User: The target is a coat protein from an RNA virus (Riboviria), possibly just one domain of it: MNTGGARRKGRNGKRTRTGRARRNPVRPIVMVAPTRPTWRNRRRPTRSNRGRGQLRNAGGTSNSETFVFNKDSLKGNSKGTITFGPSLSESVALSGGVLKAYHEYKITKVNVRFFSESASTAEGSIAYEVDPHCKLTELGSTLRKFTITKAGQATFGASKINGLEWHDSSEDQFKIHYKGNGSTTTAGYFQIRYWVSLHNPK

The starting binder is a nanobody: QLQLVESGGGLVQAGGSMRLSCAASGFTDFMYIGWHRQAPGKQRELVAKIIQGKIYYDDSVKGRFTISRDNTKNTVYLQMNSLKVEDTAVYYCAARPASSYSGDLYWGQGTQVTVSS

Structure prediction before any mutation:
Amino acid sequence: MNTGGARRKGRNGKRTRTGRARRNPVRPIVMVAPTRPTWRNRRRPTRSNRGRGQLRNAGGTSNSETFVFNKDSLKGNSKGTITFGPSLSESVALSGGVLKAYHEYKITKVNVRFFSESASTAEGSIAYEVDPHCKLTELGSTLRKFTITKAGQATFGASKINGLEWHDSSEDQFKIHYKGNGSTTTAGYFQIRYWVSLHNPK
Amino acid sequence: QLQLVESGGGLVQAGGSMRLSCAASGFTDFMYIGWHRQAPGKQRELVAKIIQGKIYYDDSVKGRFTISRDNTKNTVYLQMNSLKVEDTAVYYCAARPASSYSGDLYWGQGTQVTVSS
């Protein structure tokens, strides 16, 4: 019954929309759902029967973790820096968690999503820039932007974020600088997902 | 399908109280739910939100407004106390379901709140 033609019958996608006031925004489909991160380490591999002893005794065995955090309360004129490493105050699962348990790490990928909380008539954009060697104190001259009226995202692989080499767990790896050019009104928030490789347990 | 319907707005004297409700149909869980408002001639602004269990209030309403959620009814509330004339606005419910990927919020039609002096 669920051959290709049947999918187009709307049986699975059939949802009755009732009348709505005009002015209601029509939302597009979002393809990315946030990971349900448990910074309480519910996703740690140490809970497996074989993983606990193996993680303790494996010389050179890497562990991989994925974490998500929000940078909330962005205004159209917000400016700041997100420092990835032991200084990452926005994600204690990294700075107060796995970096206390391993001597080396590398963040191999970061995905930055901007979620708009502004009306479609708002003005401005939030520029952002990766600083892969932590050389800048604020946004430089090269600009990528999120318009504050729309969701957007950017993904940076290991070569863009100093993620090809192992770093001491006491050293920050890279920064993301951002600066808005809008007003003091609500813009939205970042949701940031990052992938960490961990090496050499303490 | 996915629909947000606000209710509870109206006219109230300054110093009074009012409770707004937002019924969400077609939503099984929320990534984001909140209240925004738009005063005449101004941009729509966040008032209060619940995102992944964390509550945020704009500074202008802290201590006076309380957002809450009844998960069994898929309903979110805004209890507004000590109302001021500057709270006059159209209040919008906004949500993003846990399954949605658009990144944009679903909006209700809005409910007018008018605070008279």

Where do they meet?

Advisor: The site spans target strand residues, including N70, R113, F115 and Y189, and loop residues, including D72, E117 and T186. It offers aromatic surfaces alongside acidic groups, and the nanobody meets it with both CDR loops and framework. Numbering runs sequentially along each chain, without an antibody scheme. All structures and binding effects here are computed, not measured.

User: With the starting design as the baseline, what does the mutation K49N do?

Advisor: It underperforms badly in silico. In CDR2, K49 forms salt bridges with target D72 and E117, whereas the variant cannot be placed reliably. Asparagine is short and neutral, so it probably cannot span those acidic groups or offset their charge.

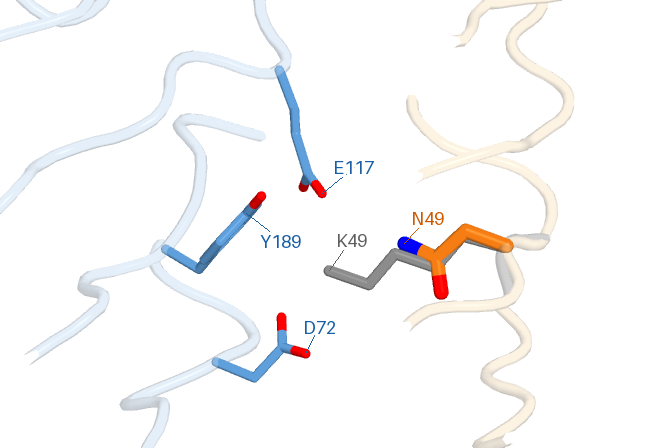
K49N is overlaid on the earlier pose near target D72, E117 and Y189, with the old side chain gray, the new one orange and target residues blue. Only one of the repeated predictions is pictured each time, with dashes for its possible hydrogen bonds; the text follows the consensus of the predictions, so the two can differ.

User: What about I51P, also in CDR2?

Advisor: Predicted binding is greatly reduced. I51 rests against target Y189, and with proline the model finds no convincing complex. Proline may both remove that hydrophobic support and distort the local backbone.

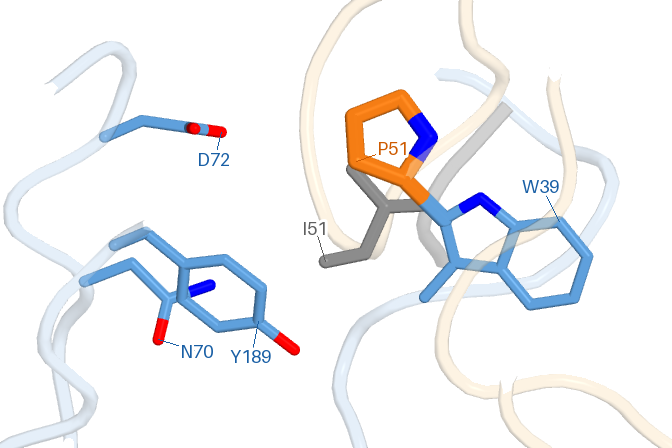
I51P is shown with target N70, D72 and Y189.

User: And R96Y in CDR3?

Advisor: The variant is far less likely to bind, by the model. R96 lies against target F115 and hydrogen-bonds to target Y189, but tyrosine yields no dependable pose. A rigid ring probably cannot reproduce arginine's combination of flexible reach and a flat, hydrogen-bonding tip.

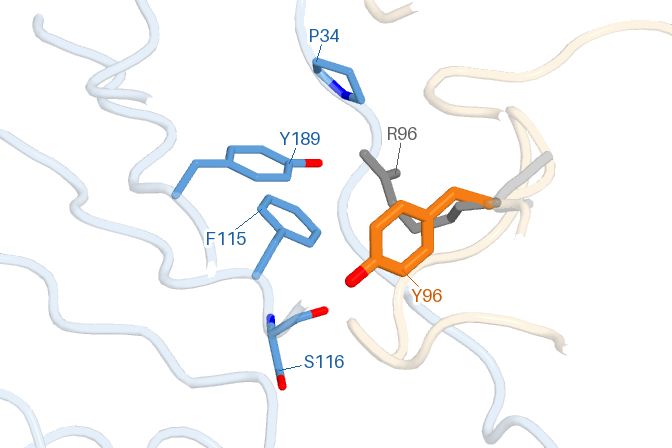
R96Y is overlaid on the earlier pose beside target F115, S116 and Y189.

User: How does a round combining Y56H and Y101E fare?

Advisor: It is far superior by the score, and both mutations enter the baseline. In CDR2, either residue at 56 only grazes target S73. In CDR3, the backbone of Y101 hydrogen-bonds to target R113, while E101 merely brushes it. The binder shifts, and its Q43 gains packing against target T185. Glutamate may suit the positive charge of R113, but the contacts do not explain so large a gain, and this round cannot separate the mutations.

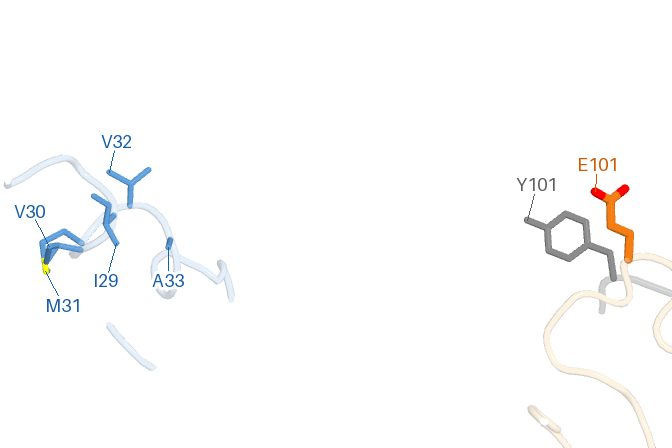
Y101E is shown with the target stretch from I29 to A33.

User: What happens with Y32N in CDR1?

Advisor: Predicted binding is reduced, so Y32 stays. The tyrosine hydrogen-bonds to target E117 and presses against both E117 and Y189, which asparagine hardly reaches. As the pose shifts, binder Q52 gains a hydrogen bond to target N70, while binder D104 loses one to the backbone of target A151. Asparagine appears too short here.

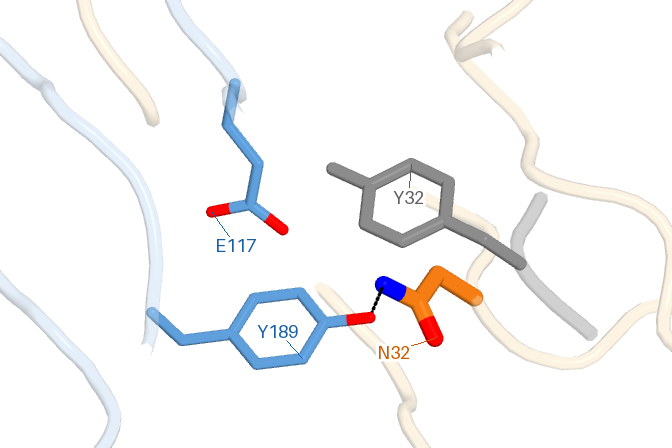
Y32N is shown with target E117 and Y189.

User: And Y32R together with D104S?

Advisor: This pair is far inferior by the score. No reliable pose remains to replace the contacts of Y32, or the bond from CDR3's D104 to target A151. Arginine might seem a natural partner for target E117, but its effect cannot be told apart from that of D104S.

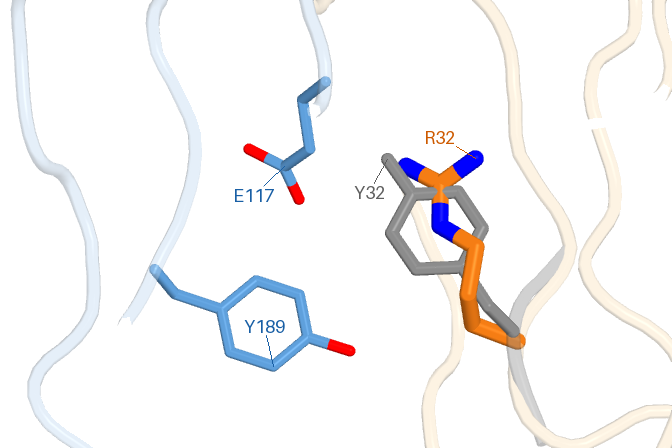
Y32R is overlaid on the earlier pose near target E117 and Y189.

User: What does I51L do?

Advisor: It outperforms the baseline in silico and is carried forward. Like isoleucine, leucine sits against target Y189. Elsewhere, binder Q52 gains a hydrogen bond to target N70, and framework L46 settles against target T186. Moving the side chain's branch away from the backbone may improve the fit while preserving hydrophobic contact.

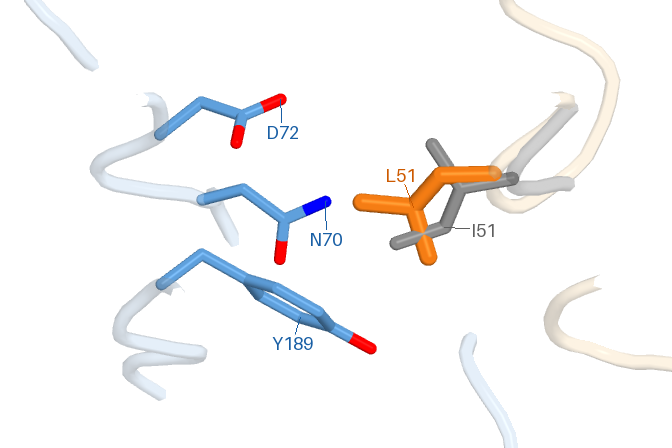
I51L is shown with target N70, D72 and Y189.

User: How about R96G with S102Y, both in CDR3?

Advisor: Predicted binding falls sharply. R96 leans on target F115, whereas glycine holds no lasting contact. The binder adopts a different pose, in which Y102 skims target N63 instead of the R113 and A151 that S102 skims. Losing arginine is a plausible cause, given R96Y, though S102Y may contribute.

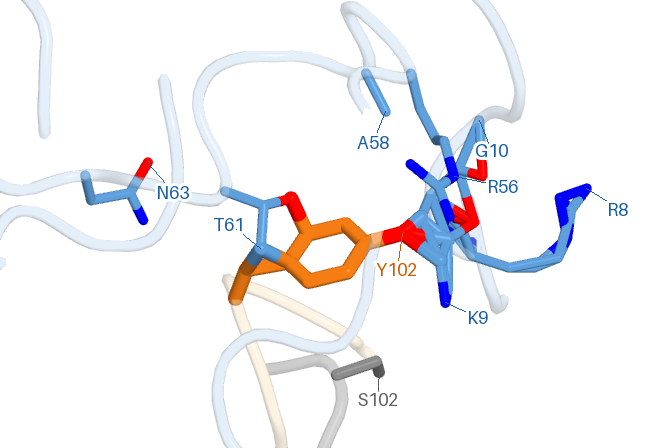
S102Y is shown near target R56, T61 and N63, with the old binder overlaid on the new pose.

User: What about Y32Q?

Advisor: Predicted binding is improved, and Q32 joins the baseline. Glutamine keeps the hydrogen bond to target E117 and the packing against target Y189, and it trades packing on E117 for a hydrogen bond to Y189. Being one methylene longer than asparagine probably lets its amide reach both partners.

The pose also shifts. Binder M31 now meets target F115, and binder Q43 exchanges its bond to target T185 for contacts with target A119 and the T121 backbone. Binder R44 leaves A119, and binder L46 loses its backbone bond to target T186.

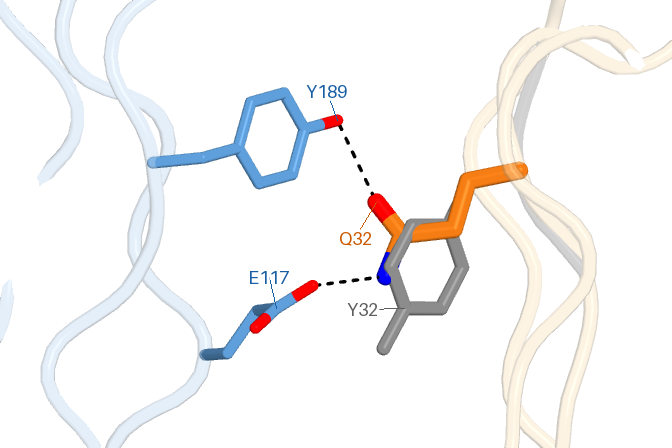
Y32Q is shown with target E117 and Y189, with the old binder overlaid on the new pose.

User: What comes of T28Y plus K54Y?

Advisor: The model rates it far less likely to bind. Neither T28 in CDR1 nor K54 in CDR2 has a persistent target contact, yet the variant has no trustworthy pose. The contacts leave this unexplained, although added bulk could disturb the loops.

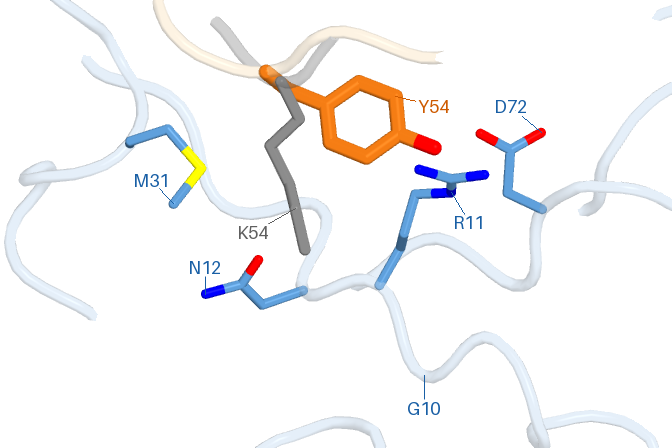
K54Y is overlaid on the earlier pose near target R11, M31 and D72.

User: And Q52T with G53M in CDR2?

Advisor: The pair underperforms in silico. The shorter threonine loses Q52's hydrogen bond to target N70, and neither residue at 53 engages the target. Binder Q32 also loses its packing against target Y189, and the framework contacts rearrange. Either mutation could be responsible.

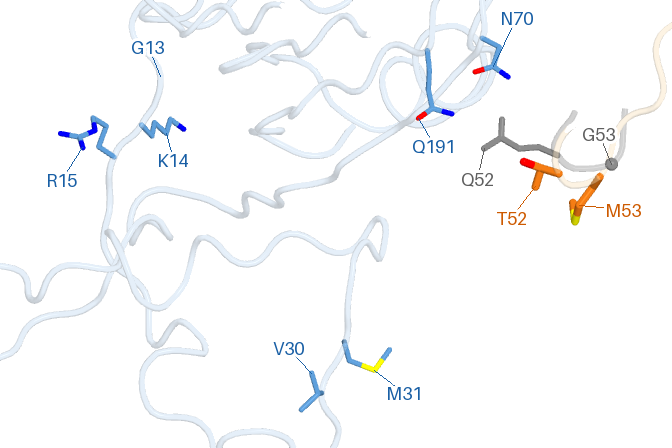
Q52T and G53M are shown with target residues including N70 and Q191.

User: How does K49S with K54T compare?

Advisor: It is far inferior by the score. K49 bridges target D72 and E117, K54 has no stable partner, and the variant cannot be positioned with confidence. Both mutations remove a positive charge, but the result agrees with K49N in suggesting that the acidic pair needs lysine at 49.

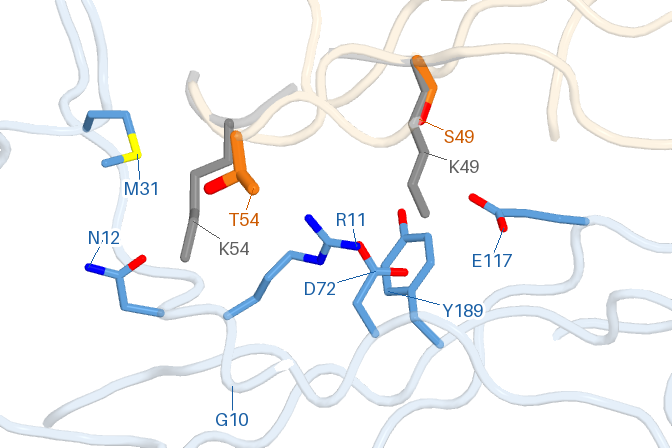
K49S and K54T are overlaid on the earlier pose with target residues including D72, E117 and Y189.

User: What does R96V do?

Advisor: Predicted binding is strongly reduced. In this baseline, R96 covers target F115 and hydrogen-bonds to target Y189 and the S116 backbone. Valine only grazes F115 in a shifted pose, so a small hydrophobic group seems to supply neither the reach nor the polar contacts.

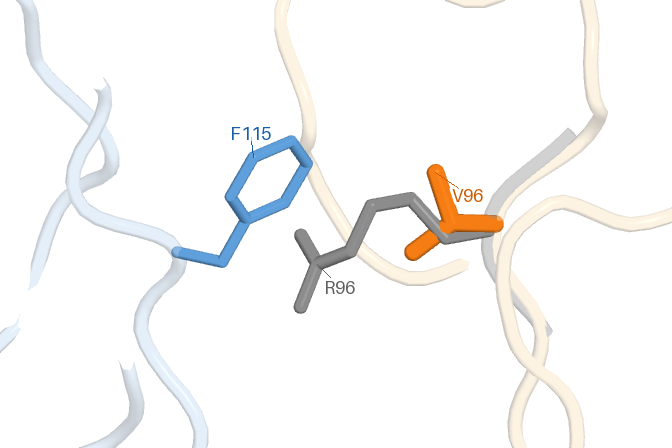
R96V is shown beside target F115, with the old binder overlaid on the new pose.

User: And L51Y?

Advisor: It is less likely to bind, by the model. Tyrosine stays against target Y189 and adds a hydrogen bond to target D72, but gives up the contact leucine now makes with target N70. Binder Q32 stops packing against Y189, and the framework contacts change. The larger ring may cost more in overall fit than its new bond returns.

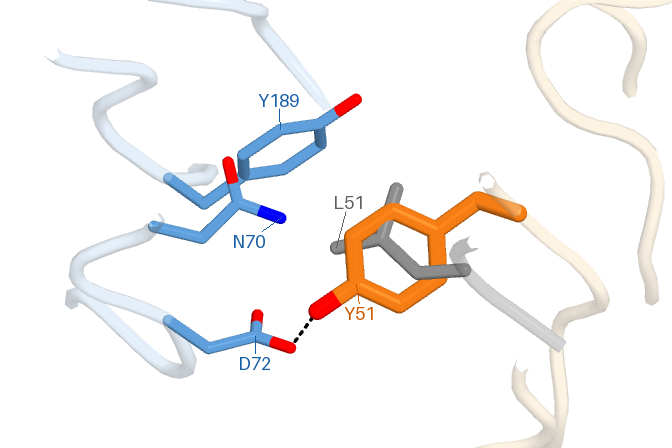
L51Y is shown with target N70, D72 and Y189.

User: What about a round with M31L and K54H?

Advisor: It underperforms the baseline in silico. In CDR1, leucine meets target F115 as methionine does, and position 54 remains unengaged. The pose moves, however, costing binder Q32 its packing against target Y189 and binder Q43 its hold on target A119 and T121. Neither mutation can be singled out.

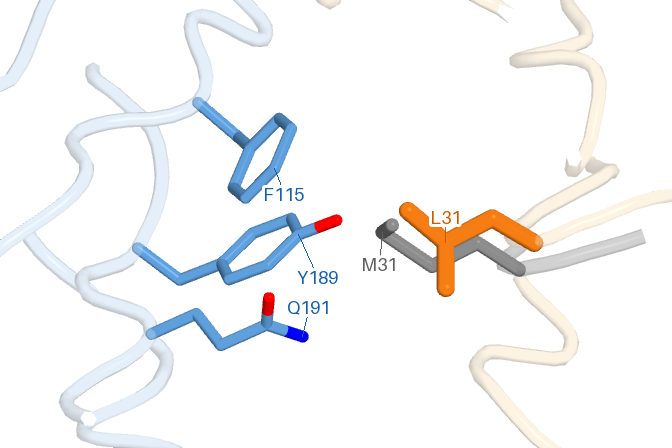
Binder mutation M31L is shown with target F115, Y189 and Q191.

User: What if H56Y restores the starting tyrosine?

Advisor: Predicted binding is essentially unchanged, and the baseline keeps H56. Histidine lightly touches target D72 and S73, and tyrosine target S73 and K75. The pose shifts, and binder L51 loses contact with target N70. This tolerance suggests that Y101E supplies most of the earlier paired gain, although the surrounding sequence now differs.

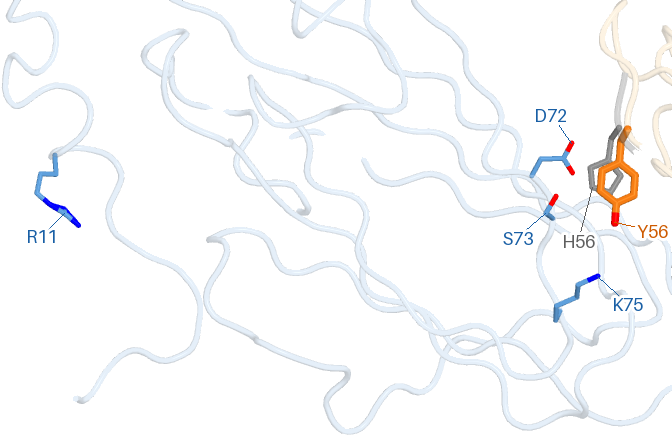
H56Y is shown with target D72, S73 and K75.

User: And G53Y?

Advisor: It underperforms by a wide margin in silico. Neither residue makes a sustained target contact, but the binder moves, loosening its Q32 from target Y189 and its Q43 from target A119 and T121. Glycine may permit a CDR2 turn that larger residues strain, which would also fit the round containing G53M.

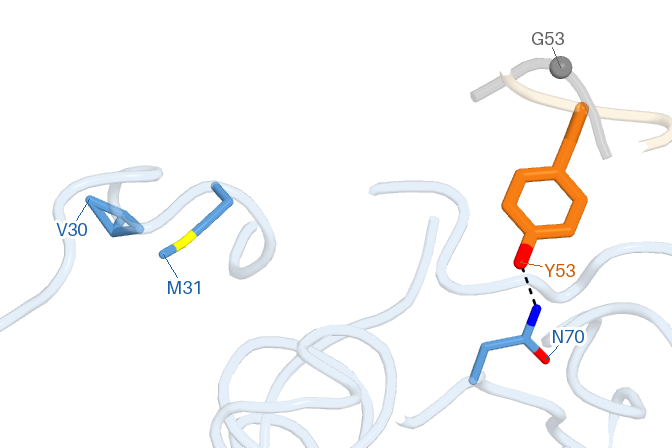
G53Y is shown with target V30, M31 and N70.

User: Which design ranks highest overall?

Advisor: The one carrying Y32Q, I51L, Y56H and Y101E is far superior to the start by the score, and its interface is predicted with confidence. Its sequence is: QLQLVESGGGLVQAGGSMRLSCAASGFTDFMQIGWHRQAPGKQRELVAKILQGKIHYDDSVKGRFTISRDNTKNTVYLQMNSLKVEDTAVYYCAARPASSESGDLYWGQGTQVTVSS

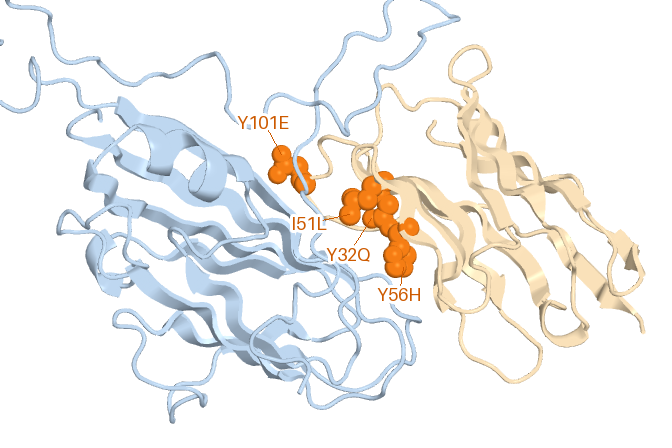
The final complex has the target in pale blue and the binder in pale orange, with side chains that differ from the start as orange spheres.

User: What does this target want from a binder?

Advisor: The predictions favor long, positive side chains at two binder positions: K49 between target D72 and E117, and R96 against target F115, with hydrogen bonds to target S116 and Y189. Around Y189, they favor leucine at binder position 51 and glutamine at 32, whose neutral amide also reaches E117. Glutamate is probably preferred at 101, while 56 accepts histidine or tyrosine.

Supporting contacts, not tested individually, join binder M31 to target F115, binder Q52 to target N70, binder H36 and L105 to target E117, and framework Q43 and L46 to the target's loops.

The predictions argue against shortening K49, replacing R96, or placing asparagine at 32, proline or tyrosine at 51, or bulk at 53. Even a position with no target contact may be holding a loop in the shape this site needs.